The starting design is a 91-residue minibinder directed at a DUF952 domain-containing protein from Chromatiales. Structures and binding outcomes here are all computed, and none has been measured.

Target sequence: MLLHICEQADYDRAVKTGVYECASLDNEGFIHCCSESQLPGVVERYYSGRDGLLLLHIDAGKLQARLEYENTVGGEELFPHVYGSIAMDSIVSAEPLSN

Starting design: SVDDVDFRDPEEVARFMDDLERAARSLDRRARNLVEDHIAFARVLLAKARARGGDSEYRRRARRALRAAAKIYDEALRNGGTADDVDGGFQ

The two are predicted to dock like this:
């Protein structure tokens, strides 16, 4: 199970088009994800004090895009990166982010 | 601009990264974290490129990461030092 934090507008667009995309796909070539154990650190470091965000639960087994676990900050921790759009049928749930 | 940096020149790339990292210190904590972590990712990618004889794919990915960092910095600067609408964060 992959987790992804997104803006409501990006999710709403995905409902209309059938695929989820966000700005990082165009800017960086991949969508940022994390595991459940990584979520608290991600929220604290990047999303503290933010409202209006959704937490997506994504079934990695349904992804058509390439999934890579990559070291992003010079440490030993790897984070999942999705190198492409995420089909809506891969998204198991979308819930308000508790912050 | 990152597009003007010669990624085959490690001193030029290091100067760009150092300058951007220094500039990002004026941003709020969230925006600074995003910029710094994109730079850190680029450093990892450049190290992989060197380990593989100057691999052009790793250098291209490093340029892309630094372009994202610069974009986050520019957007935050326009927003009074905050990265309120920056997508996805860095994970």
């Amino acid at each position: 199970m992959l987790l992804h934090i997104c803006e409501q507008a990006d999710y709403d667009r995905a409902v209309k088009t059938g695929v989820y995309e966000c700005a990082s796909l165009d800017n960086e070539g991949f969508i940022h994800c994390c595991s459940e154990s990584q979520l608290p650190g991600v929220v604290e470091r990047y999303y503290s004090g933010r409202d209006g965000l959704l937490l997506l639960h994504i079934d990695a087994g349904k992804l058509q895009a390439r999934l890579e676990y990559e070291n992003t900050v010079g440490g030993e921790e790897l984070f999942p990166h999705v190198y492409g759009s995420i089909a809506m049928d891969s998204i198991v749930s979308a819930e308000p982010l508790s912050n | 601009s990152v597009d003007d940096v010669d990624f085959r020149d490690p001193e030029e790339v290091a100067r760009f990264m150092d300058d951007l990292e220094r500039a990002a210190r004026s941003l709020d904590r969230r925006a600074r974290n995003l910029v710094e972590d994109h730079i850190a990712f680029a450093r990892v990618l450049l190290a992989k490129a060197r380990a593989r004889g100057g691999d052009s794919e790793y250098r291209r990915r490093a340029r892309r990461a630094l372009r994202a960092a610069a974009k986050i910095y520019d957007e935050a600067l326009r927003n009074g030092g905050t990265a309120d609408d920056v997508d996805g964060g860095f994970q």

The binder meets the target with helices 2 and 3 and its C-terminal loop. On helix 2, Arg29 and Asp37 form salt bridges with the target's Glu44 and Arg45. Binder residues Arg30, Asn33 and Leu34 gather around target Tyr46, while Phe41 lies against target Phe30, Glu70 and Thr72. On helix 3, Arg61 pairs with target Glu70, and the binder's His38, Arg64 and Ala68 surround target Glu28. The loop ends in Phe90 and Gln91, beside target His32.

Each design below makes replacements in the incumbent, the best binder so far, and is compared with it.

## Design 1: positions 34 and 41

With Leu34→Phe and Phe41→Leu, predicted affinity falls. The variant has no reliable placement on the target. A bulkier residue may crowd target Tyr46, or leucine may cover less of the Phe30, Glu70 and Thr72 patch than the original ring.

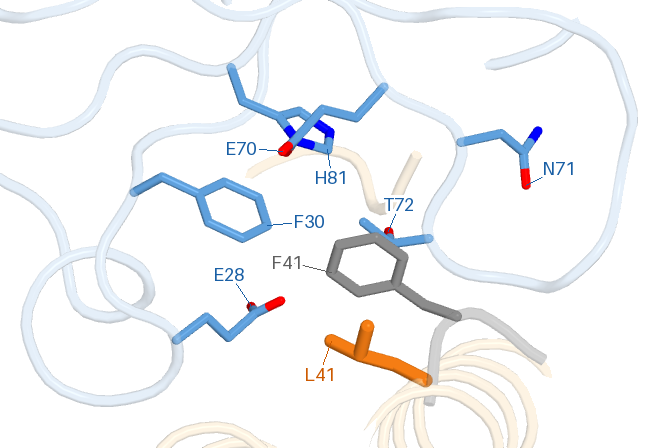
Phe41→Leu near target Phe30, Glu70 and Thr72, with the old side chain gray, the new one orange and target residues blue. These views use one predicted model apiece and draw its polar contacts as dashes; the discussion ignores those that don't recur across predictions.

## Design 2: positions 41 and 90

The design carrying Phe41→Met and Phe90→Asp is predicted to bind more weakly. Its position is uncertain. Both interface rings are gone, and aspartate would bring a charge where Phe90 rests against target His32, Tyr46 and Val73. Either change could be responsible.

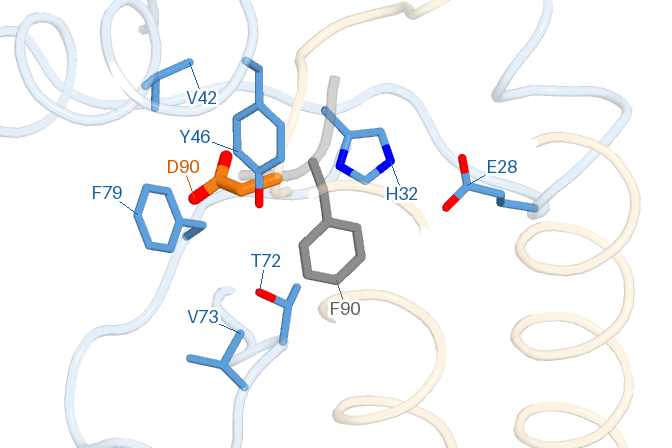
Phe90→Asp among target His32, Tyr46, Thr72 and Val73.

## Design 3: positions 33, 68 and 90

Predicted affinity drops sharply with Asn33→Ile, Ala68→Asp and Phe90→Val. No dependable complex emerges, but each is a plausible liability. Isoleucine cannot make the side-chain hydrogen bond to target Arg45's backbone, aspartate would face target Glu28, and valine fills less space than phenylalanine.

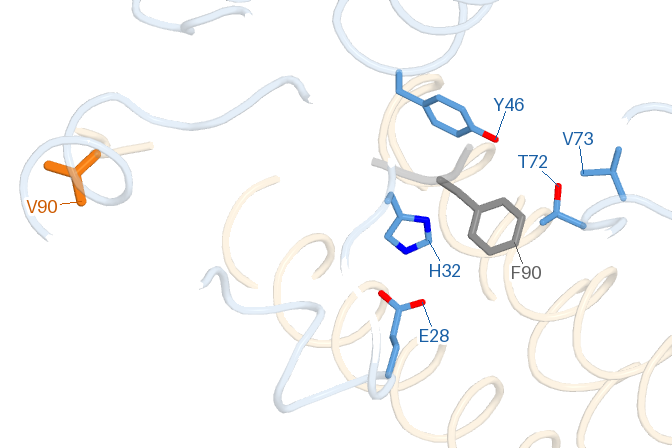
Phe90→Val near target His32 and Tyr46, with the variant laid onto the earlier design's pose.

## Design 4: position 8

Arg8→Ser leaves predicted affinity about the same. Neither residue makes a lasting target contact, which probably explains the indifference. The starting design remains the incumbent.

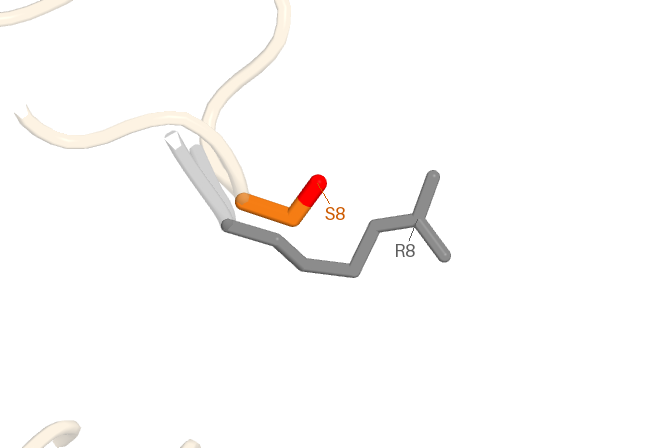
Arg8→Ser, with no target residue close enough to draw.

## Design 5: positions 37, 86 and 90

After Asp37→Glu, Val86→Ile and Phe90→Leu, predicted affinity is much lower. The binder cannot be placed with confidence. Asp37 bonds to both Arg45 and Tyr46 of the target, a geometry that longer glutamate might miss, though the loop replacements could also contribute.

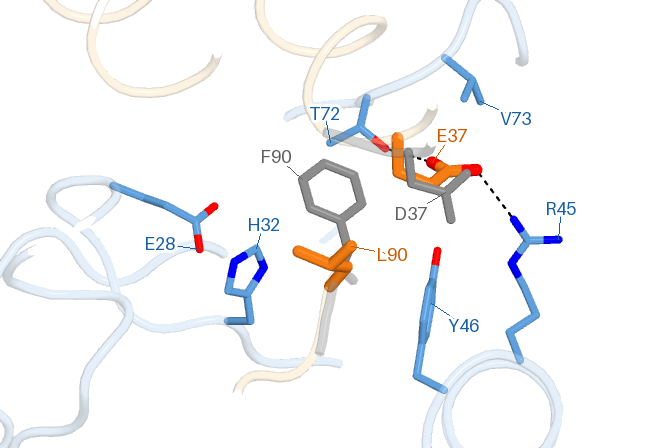
Phe90→Leu and Asp37→Glu near target His32, Arg45 and Tyr46.

## Design 6: position 65

With Ala65→Ile, predicted affinity rises. Alanine makes no consistent target contact, whereas isoleucine reaches target Glu28 and Phe30. The larger nonpolar side chain probably fills unused space beside helix 3. This design becomes the incumbent.

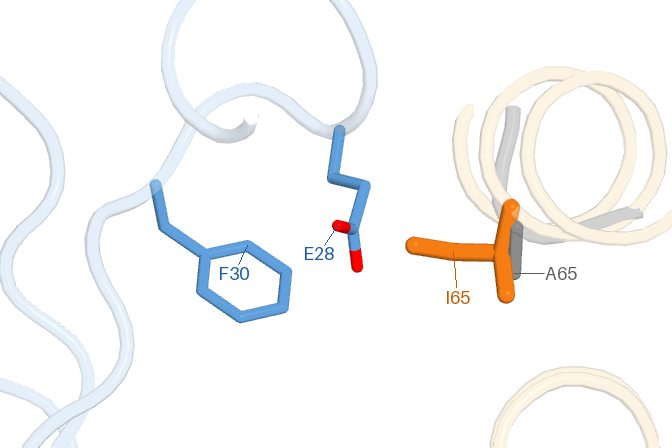
Ala65→Ile beside target Glu28 and Phe30.

## Design 7: position 61

Arg61→Ser lowers predicted affinity. Arginine forms a salt bridge with target Glu70 and a hydrogen bond with target Tyr83. Short, neutral serine keeps neither, the likely reason for the decline.

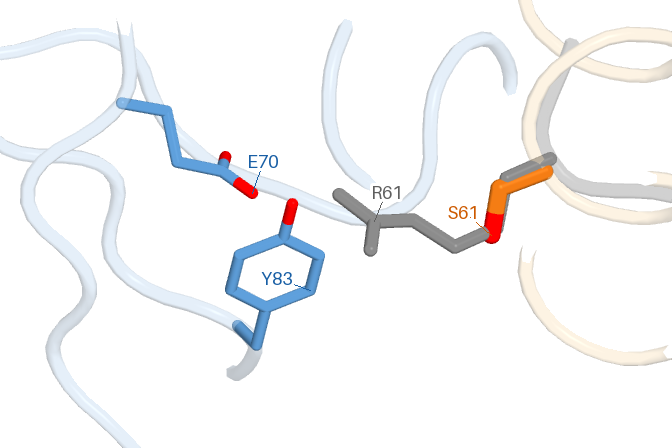
Arg61→Ser near target Glu70 and Tyr83.

## Design 8: positions 37, 38 and 40

Asp37→Ala, His38→Asn and Ala40→Tyr give a design predicted to bind far more weakly. Its placement is unresolved. Alanine cannot keep Asp37's bonds to target Arg45 and Tyr46, asparagine may fall short of target Glu28, and tyrosine may crowd target Val73.

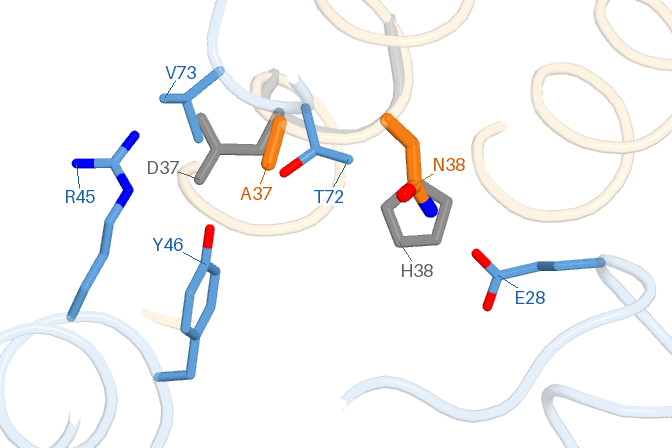
Asp37→Ala and His38→Asn near target Glu28, Arg45 and Tyr46, with the variant laid onto the earlier design's pose.

## Design 9: positions 68, 87 and 89

Predicted affinity hardly moves with Ala68→Phe, Asp87→Pro and Gly89→Leu. The new ring touches target Asn27 as well as Glu28, but both loop positions lose their contacts and binder Ile65 leaves target Phe30. Gains and losses may cancel, and the incumbent stays.

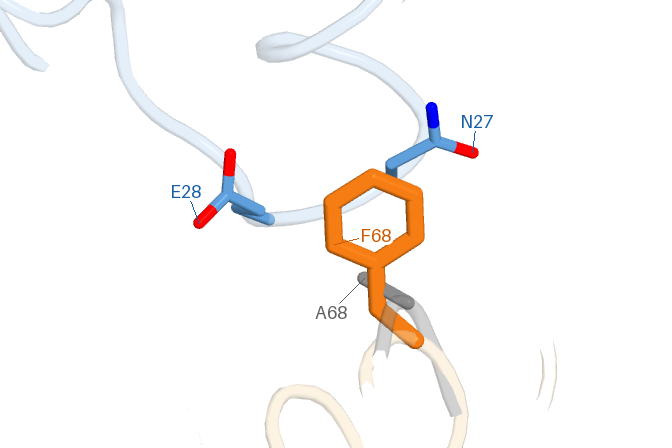
Ala68→Phe beside target Asn27 and Glu28.

## Design 10: position 61

With Arg61→Val, predicted affinity falls steeply. No trustworthy arrangement is found. Like serine, valine cannot supply arginine's bonds to target Glu70 and Tyr83. The contacts do not explain its larger cost, though valine is also poorly suited to helices.

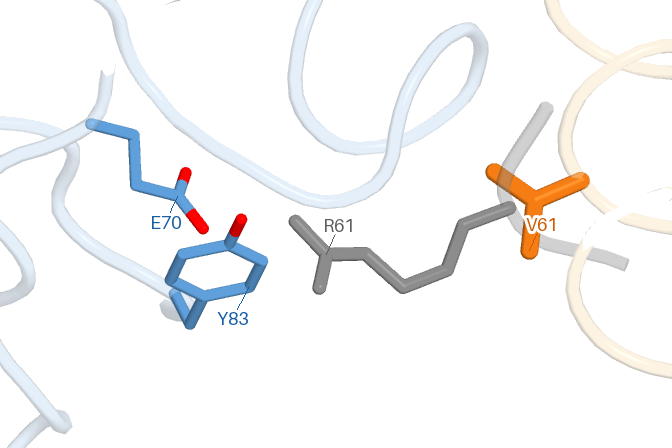
Arg61→Val near target Glu70 and Tyr83.

## Design 11: positions 71 and 87

For Lys71→Glu with Asp87→Gly, predicted affinity is lower. Lysine's light contact with target Asn27 disappears, and glycine gives up target Ala23, only grazing Ser24 and Glu28. Binder Ala68 also loses target Glu28. Added negative charge near this acidic stretch, or a looser loop, could be the cause.

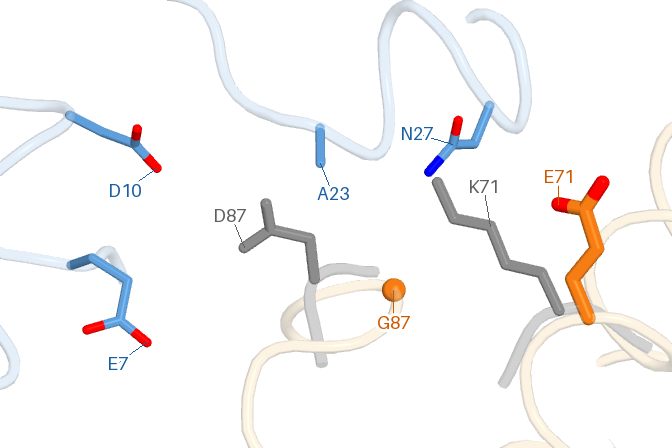
Asp87→Gly and Lys71→Glu near target Ala23 and Asn27.

## Design 12: position 33

Asn33→Asp makes no appreciable difference to predicted affinity. Aspartate stays against target Arg45 but loses the hydrogen bond to its backbone and the contact with Tyr46. That bond therefore seems dispensable, perhaps because opposite charges compensate. The incumbent keeps asparagine.

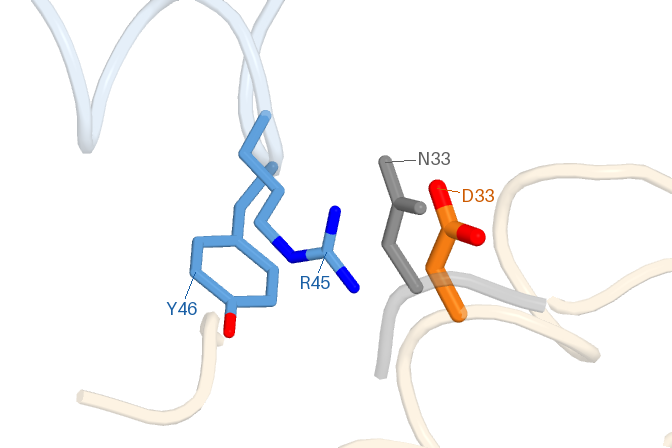
Asn33→Asp beside target Arg45 and Tyr46.

## Design 13: positions 38 and 68

The design with His38→Lys and Ala68→Ser is predicted to bind more tightly. Lysine turns histidine's hydrogen bond with target Glu28 into a salt bridge, and serine adds a hydrogen bond to the same glutamate. Both suit a carboxylate, though their shares cannot be separated. The pair is carried forward.

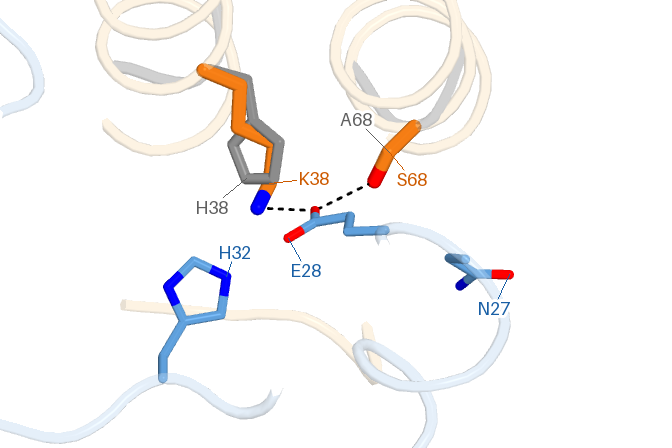
Ala68→Ser and His38→Lys near target Asn27, Glu28 and His32.

## Design 14: positions 40 and 64

Predicted affinity falls with Ala40→Leu and Arg64→Lys. Leucine, like alanine, only brushes target Thr72. Lysine stays against target Glu28 but lacks arginine's hydrogen bond to the Asp26 backbone, and binder Lys71 loses its bond to target Asn27. These losses suggest that charge alone may not suffice at position 64.

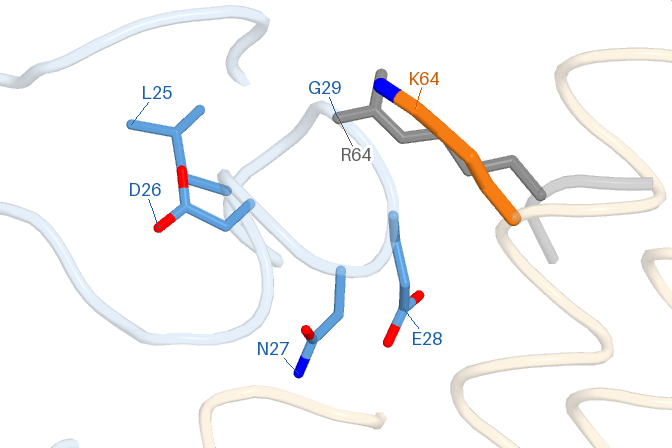
Arg64→Lys beside target Asp26, Asn27 and Glu28.

## Design 15: positions 38 and 90

With Lys38→Arg and Phe90→Met, predicted affinity is higher. Arginine keeps the salt bridge to target Glu28 and adds a hydrogen bond to His32. Phenylalanine rests on target Tyr47 in the incumbent, while flexible methionine settles against Val42 and Tyr46, its backbone bonding to His32. Either may help, and both enter the new incumbent.

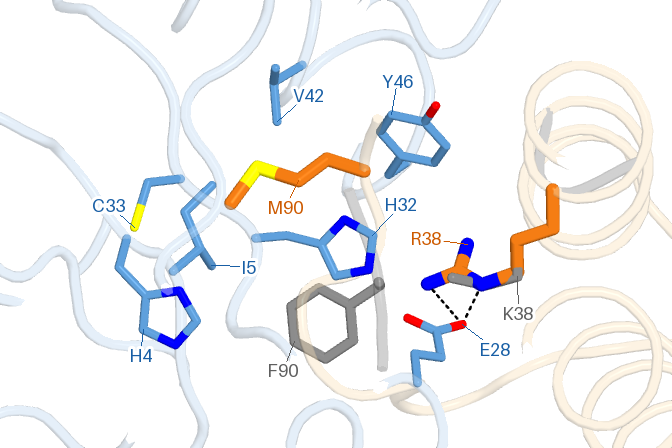
Phe90→Met and Lys38→Arg near target Glu28, His32, Val42 and Tyr46, with the old binder laid onto the new pose.

## Design 16: positions 7, 38 and 90

Phe7→Leu, Arg38→Lys and Met90→Phe together lower predicted affinity. Position 7 makes no regular target contact either way. The two reversions lose their hydrogen bonds to target His32 and the contact with Val42, supporting the Arg38 and Met90 pair without isolating either.

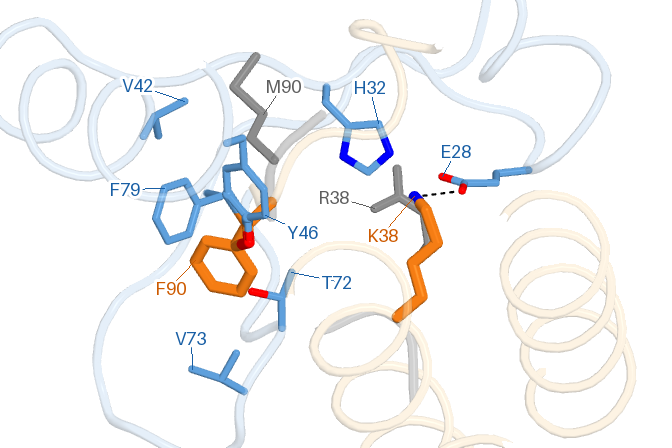
Met90→Phe and Arg38→Lys near target Glu28, His32 and Tyr46.

## Design 17: positions 34 and 38

Following Leu34→Val and Arg38→Asn, predicted affinity is far lower. The binder shifts, leaving valine against target Gln8 rather than Tyr46, and asparagine bonded to target Tyr11 rather than Glu28 and His32. The shorter side chains may be unable to hold helix 2 in place.

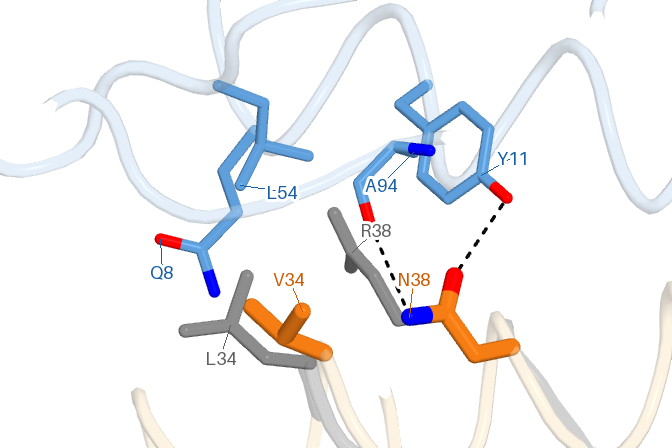
Arg38→Asn and Leu34→Val near target Gln8 and Tyr11, with the old binder laid onto the new pose.

## Design 18: positions 84 and 87

Asp84→Leu and Asp87→Ser leave predicted affinity essentially unchanged. Position 84 loses a backbone hydrogen bond to target Arg50. Serine gives up bonds to target Ala23 and Ser24 but removes a negative charge near target Asp10, which may offset the losses. Neither replacement is kept.

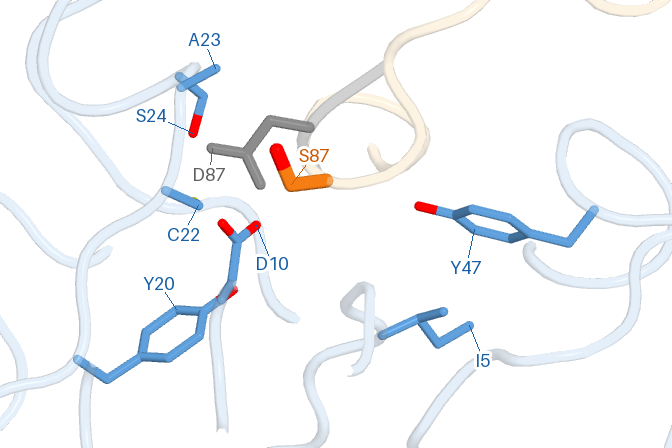
Asp87→Ser near target Asp10, Cys22, Ala23 and Ser24.

## Design 19: positions 30, 83 and 91

With Arg30→Gln, Ala83→Val and Gln91→Ser, predicted affinity rises. Glutamine removes a positive charge beside target Arg50, lies against Tyr46 and Tyr47, and bonds to the Ser48 backbone instead of Tyr46's. Valine, like alanine, only skims target Arg50. Serine trades target Thr72 and His81 for hydrogen bonds with His32 and Tyr46 and contact with Phe79. Relieved repulsion and a better-seated tail are both plausible explanations, and all three replacements are kept.

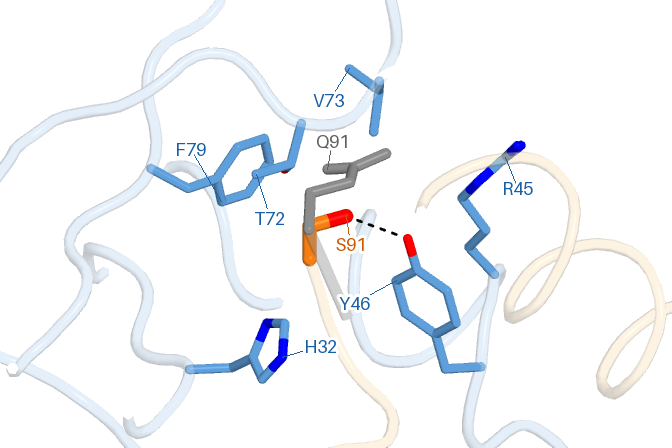
Gln91→Ser among target His32, Tyr46, Thr72 and Phe79.

## The resulting binder

Design 19 is the best overall, with a confidently modelled interface and a predicted affinity far higher than the start's. It carries Arg30→Gln, His38→Arg, Ala65→Ile, Ala68→Ser, Ala83→Val, Phe90→Met and Gln91→Ser.

Final sequence: SVDDVDFRDPEEVARFMDDLERAARSLDRQARNLVEDRIAFARVLLAKARARGGDSEYRRRARRILRSAAKIYDEALRNGGTVDDVDGGMS

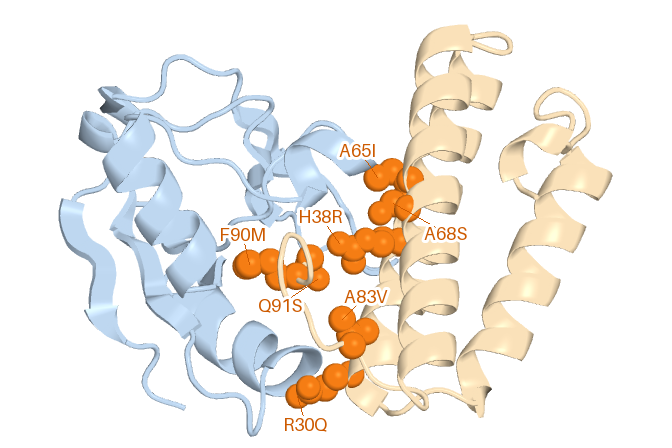
The final complex, with the target pale blue, the binder pale orange and side chains that differ from the start as orange spheres.

## What the predictions favor

Single replacements give the clearest guidance, both on helix 3. The predictions favor arginine at binder position 61, reaching target Glu70 and Tyr83, and a larger nonpolar residue such as isoleucine at 65, against target Glu28 and Phe30.

The remaining preferences come from combined replacements and are less certain. Target Glu28 and its neighbors suit positive charges and hydrogen-bond donors, namely the binder's Arg38, Arg64 and Ser68. Helix 2 does best keeping Leu34 on target Tyr46, Asp37 between target Arg45 and Tyr46, and Phe41 against target Phe30 and Thr72, with neutral glutamine at 30 near target Arg50. In the tail, the predictions favor flexible, nonpolar Met90 against target Val42 and Tyr46, followed by small, polar Ser91.

Short replacements at binder position 61 are best avoided. Asparagine at 38, acidic residues at 68 or 71, and aspartate, valine or leucine at 90 also warrant caution, since they appear only in combinations predicted to bind more weakly.